The binder covered a largely nonpolar surface of the bacterial protein Xylan 1, where several strands and their neighbouring loops presented aromatic and aliphatic side chains, with charged residues at the rim. The starting design, a minibinder of 93 residues, met this surface mainly through its first and third helices. All complexes were modelled, and the binding outcomes were predicted from them rather than measured.

Target sequence: MLEFAEVPRDVAILDENGKPLKAGDHGRRYFEGPWVHKYQGKYYLSYSTGNTHQLCYAVGDSPYGPFTYKGVILTPVVGWTTHHSICEFKNKWYLFYHDSVPSGGKTWLRSIKVRELNYYPDGTIVTMNGME

Starting binder sequence: GPSLDLDFGAELPADASPRERAFYAGLRTQRRMQAFKAQMFATLDDPDALARLLQRVPGVRARLDGDELRLEADEDDPFAQMVVAMVEVFRSQ

Predicted starting complex, target first:
């Protein structure tokens, strides 16, 4: 029985050909803010791409990976989004994320957004426009 | 399921790179949020229990005034802000 202390040593997201995404692939590669959830028997790793300001995801058969890039969850927001959570409640799925405009005096609570997260029948996620 | 309770922090290799350490820290944060979410769902219909749960979360202030639960999160604490957001969204449903 394996201990859960074994984790991927490299956060390599695979492309459609099973090859790791290159570090320069800023639109798709992992940067920060990881989240793992299970949906319909598959494991989804979602994450921020950093300087391209997207939330993207990759899918695998194990919570340890490997994960293959599948698409964009949320396109750029006003400001930055670096943290997110994906939650199921009463048979609906939700994306919690924040946007923020660099400004003094605003509370983080006013920056938090929540949207319903929808999946196509094949398990891919319906991309959401971060400006809506 | 038990796959969402992964412990990524207990045995981080001594030679882990800064990138690996940041990734594992992010997964520990996810694990903390998932644990909170489970307890929140178990207490959504019990304002006293939910308030006691929230009072244990660093960066969150919870006060129960009669049946009214009032929540605040520290300005610079994304985890606390997410906790408050989840409670407000799901207890209203």
């Amino acid at each position: 029985m394996l201990e859960f202390a074994e984790v991927p040593r490299d956060v390599a997201i695979l492309d459609e050909n099973g090859k790791p995404l290159k570090a320069g692939d800023h639109g798709r590669r992992y940067f920060e803010g990881p989240w793992v959830h299970k949906y319909q028997g598959k494991y989804y790793l979602s994450y921020s791409t950093g300087n391209t300001h997207q939330l993207c995801y990759a899918v695998g058969d194990s919570p340890y990976g490997p994960f293959t890039y599948k698409g964009v969850i949320l396109t750029p927001v006003v400001g930055w989004t670096t943290h997110h959570s994906i939650c199921e409640f009463k048979n609906k799925w939700y994306l919690f994320y924040h946007d923020s405009v660099p400004s003094g005096g605003k509370t983080w609570l006013r920056s938090i957004k929540v949207r319903e997260l929808n999946y196509y029948p094949d398990g891919t996620i319906v991309t959401m426009n971060g400006m809506e | 399921g038990p796959s969402l309770d992964l412990d990524f922090g207990a045995e981080l290799p001594a030679d882990a790179s800064p990138r690996e350490r940041a990734f594992y820290a992010g997964l520990r944060t996810q694990r903390r949020m998932q644990a909170f979410k489970a307890q929140m769902f178990a207490t959504l219909d019990d304002p006293d229990a939910l308030a006691r749960l929230l009072q244990r979360v660093p960066g969150v202030r919870a006060r129960l005034d009669g049946d009214e639960l009032r929540l605040e999160a520290d300005e610079d604490d994304p985890f606390a802000q997410m906790v408050v957001a989840m409670v407000e969204v799901f207890r209203s449903q």

Each candidate was made by mutating the parent, the best binder up to that point. The first combined F23M in helix 1 with V89F in helix 3. Binder F23 had rested against target V11, Y30 and P34, and binder V89 against target F96 and V114. The takeaway for this pair was that predicted binding improved, and the candidate became the parent. In a shifted pose, M23 kept target V11 and Y30 but left P34, while the new ring at position 89 added target Y94. A hydrogen bond to the backbone of target V36 passed from binder Q30 to Q34. Fuller aromatic packing may have helped, although neither mutation was tested alone.

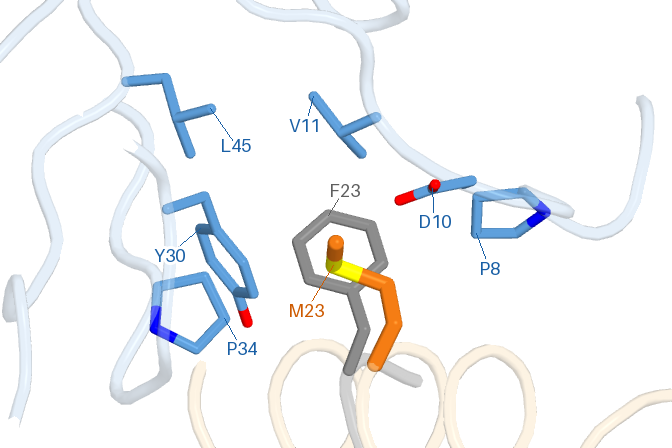
F23M is shown with the old side chain in gray, the new one in orange, and target P8, D10, V11, Y30, P34 and L45 in blue. These views use one predicted model apiece and draw its polar contacts as dashes; the text follows the consensus of the predictions, so the two can differ.

R31M replaced a helix 1 arginine that only grazed target M1 and L2. Introducing it gave no appreciable shift in predicted binding, and the parent was retained. The methionine merely brushed target F4, suggesting that neither side chain contributed much.

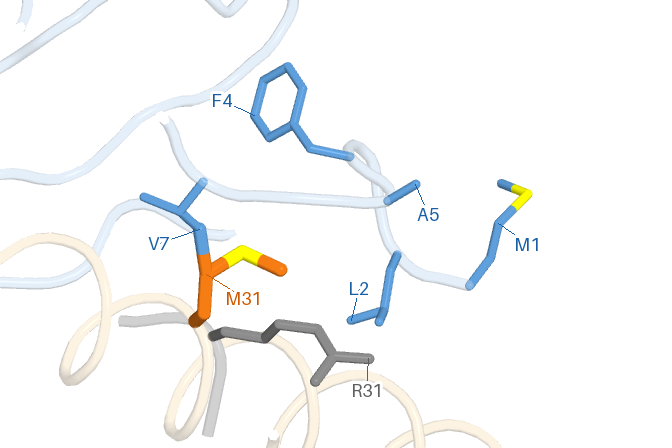
R31M is shown with target M1, L2, F4, A5 and V7.

The next candidate paired E20D in helix 1 with A85W in helix 3. Binder E20 had formed a salt bridge with target R9, and binder A85 had lain against target I112. The binder bearing both was predicted to underperform the parent by a wide margin and was discarded. D20 lost the salt bridge and sat near the like charge of target D10, while W85 gained no partner beyond I112. Charge repulsion, a poorly accommodated indole, or both could have been responsible.

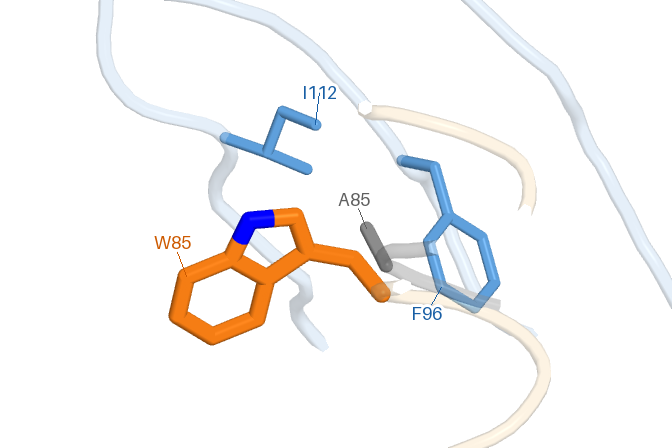
A85W is shown with target F96 and I112.

E75P altered a loop residue that, in the parent, lightly touched target W108. Given this mutation, the candidate was expected to roughly equal the parent in binding, and it was not kept. Proline made no lasting target contact, so the glutamate's contact had probably been dispensable.

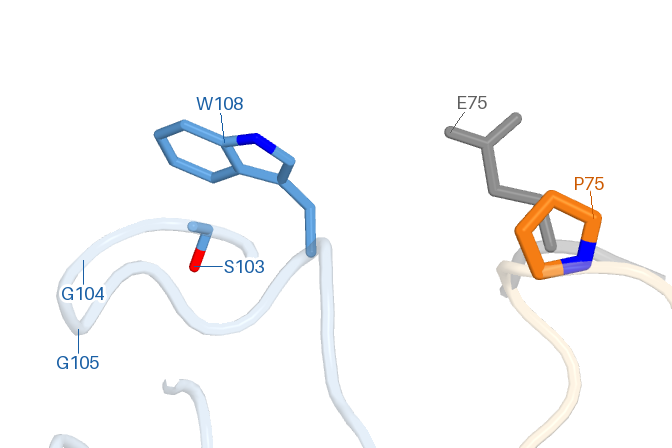
E75P is shown with target S103, G104, G105 and W108.

F41Y in helix 1 was combined with F89L in helix 3. Binder F41 had leaned on target F89, whereas the binder's own F89 had met target Y94, F96 and V114. The modelled interface after these mutations was plausibly far less stable, and the parent stood. Y41 preserved its packing and added a hydrogen bond to the backbone of target E88, but L89 no longer reached target V114. Leucine may have underfilled that patch, although a cost of burying the tyrosine hydroxyl could not be excluded.

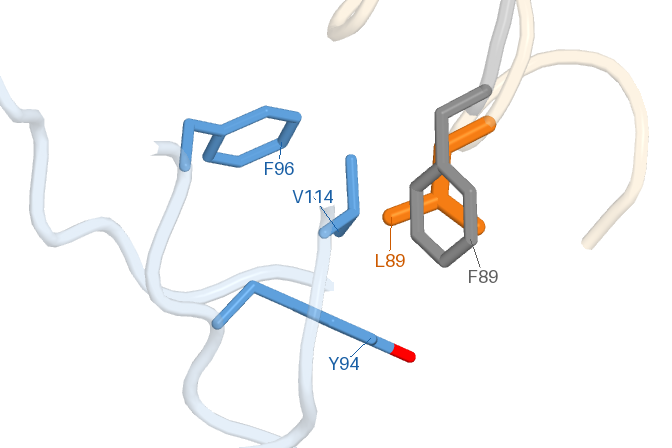
Binder mutation F89L is shown with target Y94, F96 and V114.

D76G removed a loop side chain that skimmed target W108. Once it was introduced, the binder became neither tighter nor weaker in the prediction, and the parent was unchanged. Glycine had no steady partner, and binder L27 lost contact with target P8, both apparently at little cost.

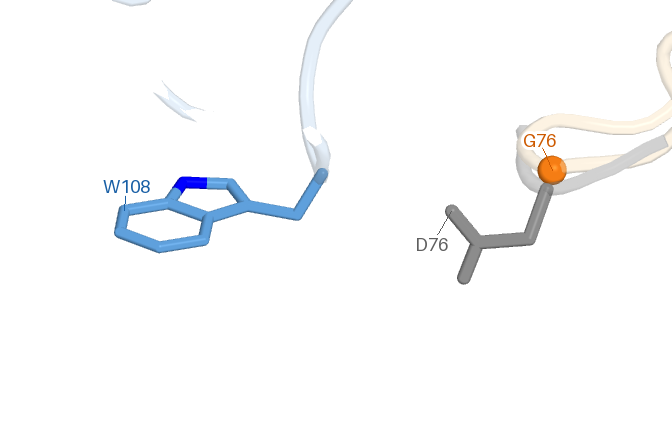
D76G is shown with target W108.

P78F and V84T both lay in helix 3, where binder P78 had touched target H83 and binder V84 had lacked a consistent partner. Here the takeaway was that computed binding held steady, so neither was adopted. F78 still met only target H83, and T84 remained unengaged. The larger ring seemed to find no additional surface to cover.

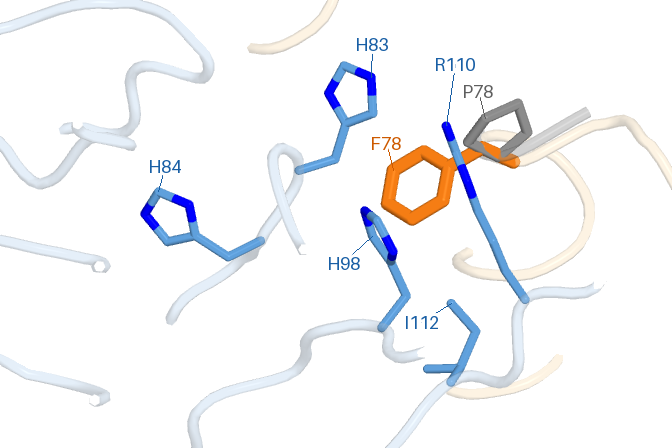
P78F is shown with target H83, H84, H98, R110 and I112.

A73L enlarged a residue in the binder's second strand that had no stable contact with the target. Its introduction brought no real change in predicted binding, and the parent remained. Leucine also failed to engage the target, probably because the position lay outside the interface, although binder M82 lost its contact with target I112.

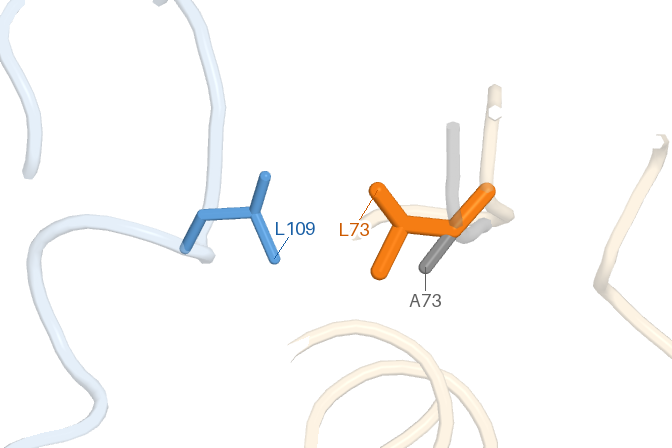
A73L is shown with target L109.

Another candidate joined G1R, at the binder's unengaged amino terminus, to R31Y, at the arginine that grazed target M1 and L2. The binder bearing them performed like the parent in the prediction and was set aside. R1 found no steady partner, and Y31 only brushed target L2. As with methionine, position 31 appeared too peripheral to matter.

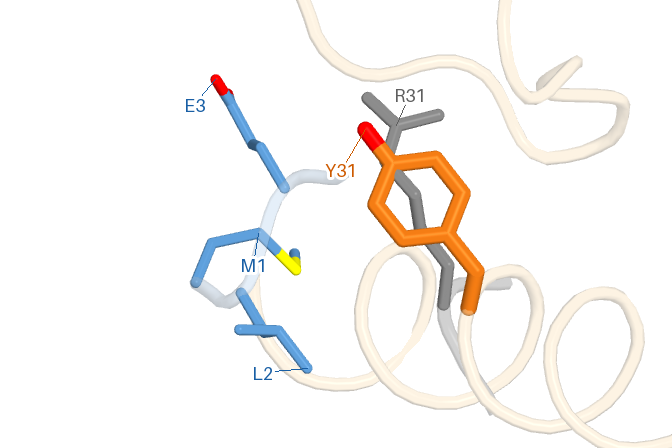
R31Y is shown with target M1, L2 and E3.

D5E changed a loop residue without a regular target contact, and the accompanying Q30D changed a helix 1 glutamine that lay against target P34 and W35. Given both, the candidate was expected to fall far short of the parent in binding, and it was dropped. E5 faintly touched target K38 and Y43, while D30 kept target W35 but lost P34. A shorter, charged side chain beside nonpolar rings was a likely liability, though this pair alone could not establish that.

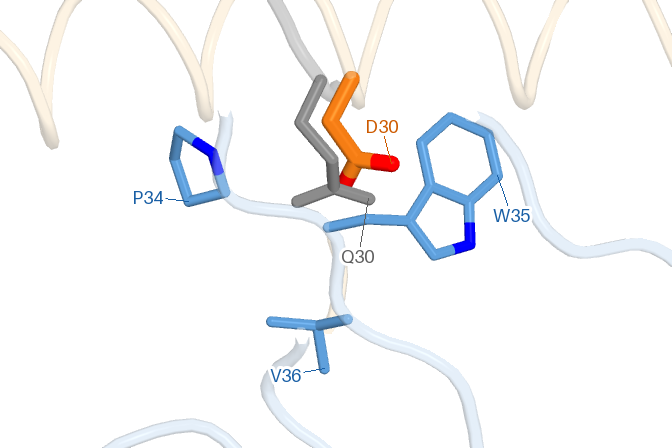
Q30D is shown with target P34, W35 and V36.

L6N and L71S placed polar residues in a loop and in the second strand, where neither leucine steadily touched the target in the parent. The modelled interface afterwards was plausibly as stable as before, and the parent was kept. Neither replacement engaged the target, which probably explained the tolerance.

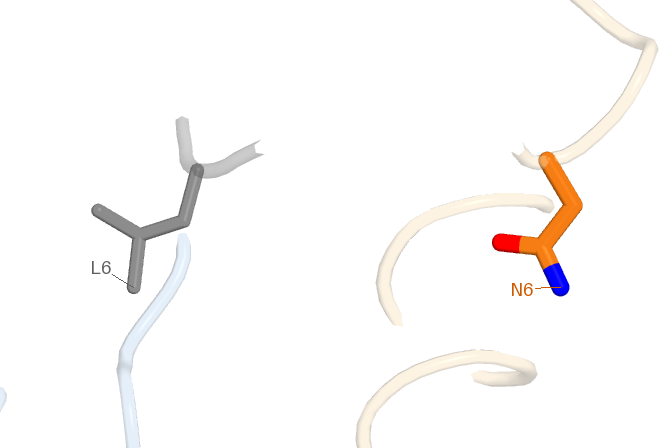
L6N is shown with the old binder laid onto the new pose and no target residue close enough to be drawn.

P78I and A85F returned to helix 3, where the original residues had contacted target H83 and I112, respectively. Once they were introduced, the candidate became a weaker binder by prediction and was not retained. I78 added target H98 and I112, and F85 added target F96, K113 and V114. However, the pose shifted, separating binder Y24, L27 and Q81 from target V7, P8 and I112, respectively. Together with the A85W candidate, this suggested that bulk at position 85 was hard to accommodate, although neither enlargement was isolated.

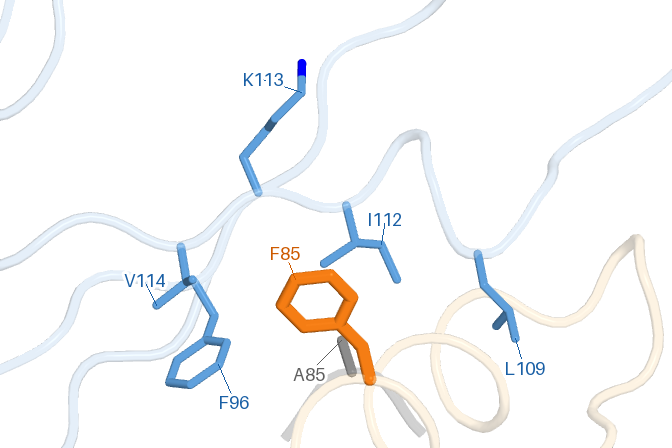
A85F is shown with target F96, L109, I112, K113 and V114.

E20D was then paired with K37L, also in helix 1. Binder E20 had bridged to target R9, and binder K37 had rested on target C87. The takeaway was that predicted binding stayed level, leaving the parent in place. D20 lost the salt bridge but still touched target R9 and hydrogen-bonded to the backbone of target D10 despite their like charges, while L37 kept target C87. This tolerance pointed toward A85W as the cause of the earlier large decline, though the aspartate's contacts differed between the two candidates.

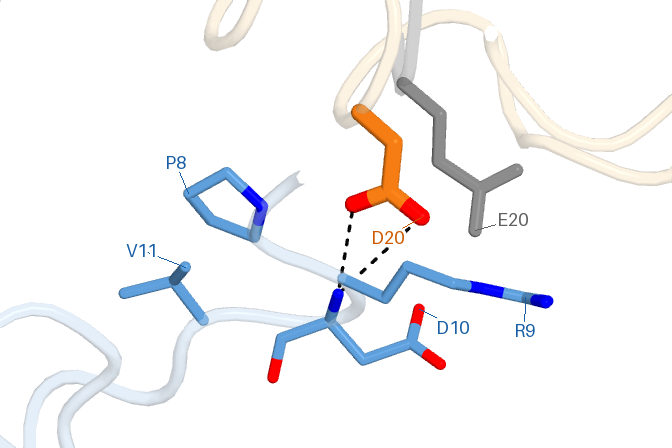
E20D is shown with target P8, R9, D10 and V11.

L27F exchanged a helix 1 leucine that sat against target P8 and P34. Introducing it yielded an improvement in predicted binding, and this candidate became the parent. F27 gave up target P8, retained P34 and reached V11 and L45. Because the mutation stood alone, the gain could be assigned to it, and the likely reason was that the ring filled this hydrophobic patch more completely.

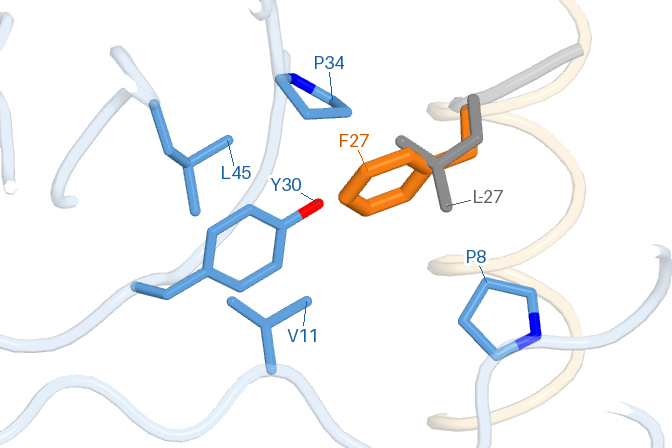
L27F is shown with target P8, V11, Y30, P34 and L45.

Q30D was next made by itself in the new parent, where the glutamine still contacted target P34 and W35. The binder bearing it was predicted to underperform the parent and was rejected. Aspartate again held target W35 and lost P34. The mutation was therefore unfavourable even without D5E, plausibly through lost packing and the cost of stripping water from a carboxylate.

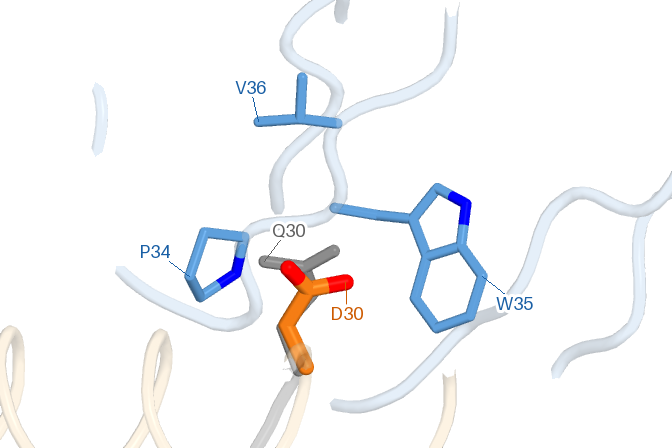
Q30D is shown beside target P34, W35 and V36.

E20R reversed the charge of the helix 1 residue lying against target R9. Given this mutation, the candidate was expected to match the parent in binding, and it was not adopted. R20 sat near the like charge of target R9, and binder R19 lost its salt bridge with target D10. These contacts did not explain the neutral result, although solvent may have screened charges at the rim.

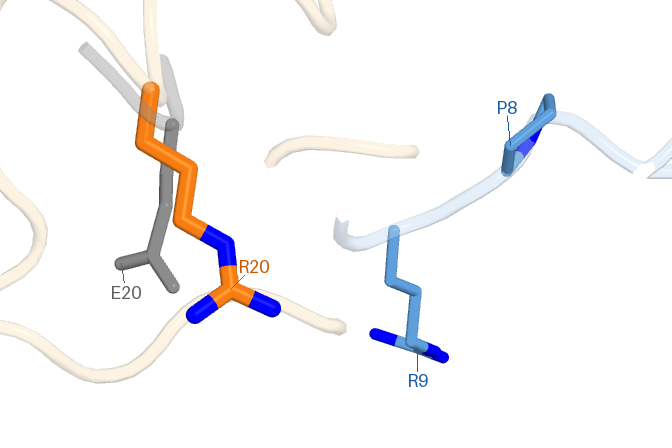
E20R is shown with target P8 and R9.

The best design overall carried F23M, L27F and V89F, and it was predicted to bind far better than the starting design.

Final binder sequence: GPSLDLDFGAELPADASPRERAMYAGFRTQRRMQAFKAQMFATLDDPDALARLLQRVPGVRARLDGDELRLEADEDDPFAQMVVAMVEFFRSQ

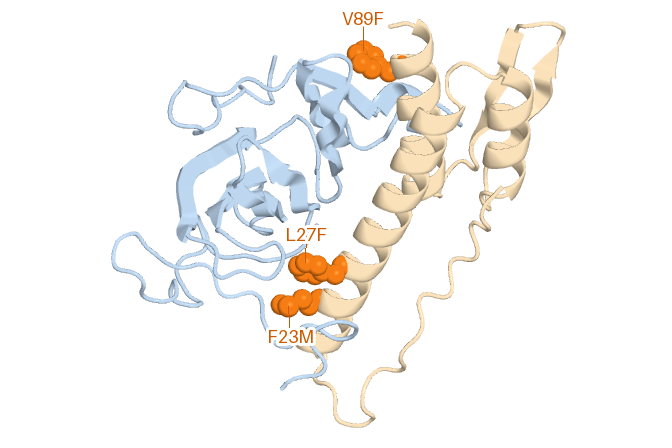
The final complex is shown with the target in pale blue, the binder in pale orange, and the side chains changed by F23M, L27F and V89F as orange spheres.

Taken together, the predictions favoured well-fitted hydrophobic packing from both helices. On helix 1, they favoured phenylalanine at position 27 against target V11, P34 and L45, and neutral glutamine over aspartate at position 30 beside target P34 and W35. Methionine at position 23 was compatible with this arrangement. On helix 3, they appeared to favour phenylalanine at position 89 against target Y94, F96 and V114, and a small residue at position 85, although both inferences came from paired mutations. Binder M82, M86 and F90 also packed around target F96 but were never varied.

Predicted binding was largely indifferent to charge reversal at position 20 and to the replacements at positions 31, 73, 75 and 76. The changes to avoid were aspartate at position 30 and, less certainly, a large aromatic residue at position 85 or a smaller side chain in place of phenylalanine at position 89.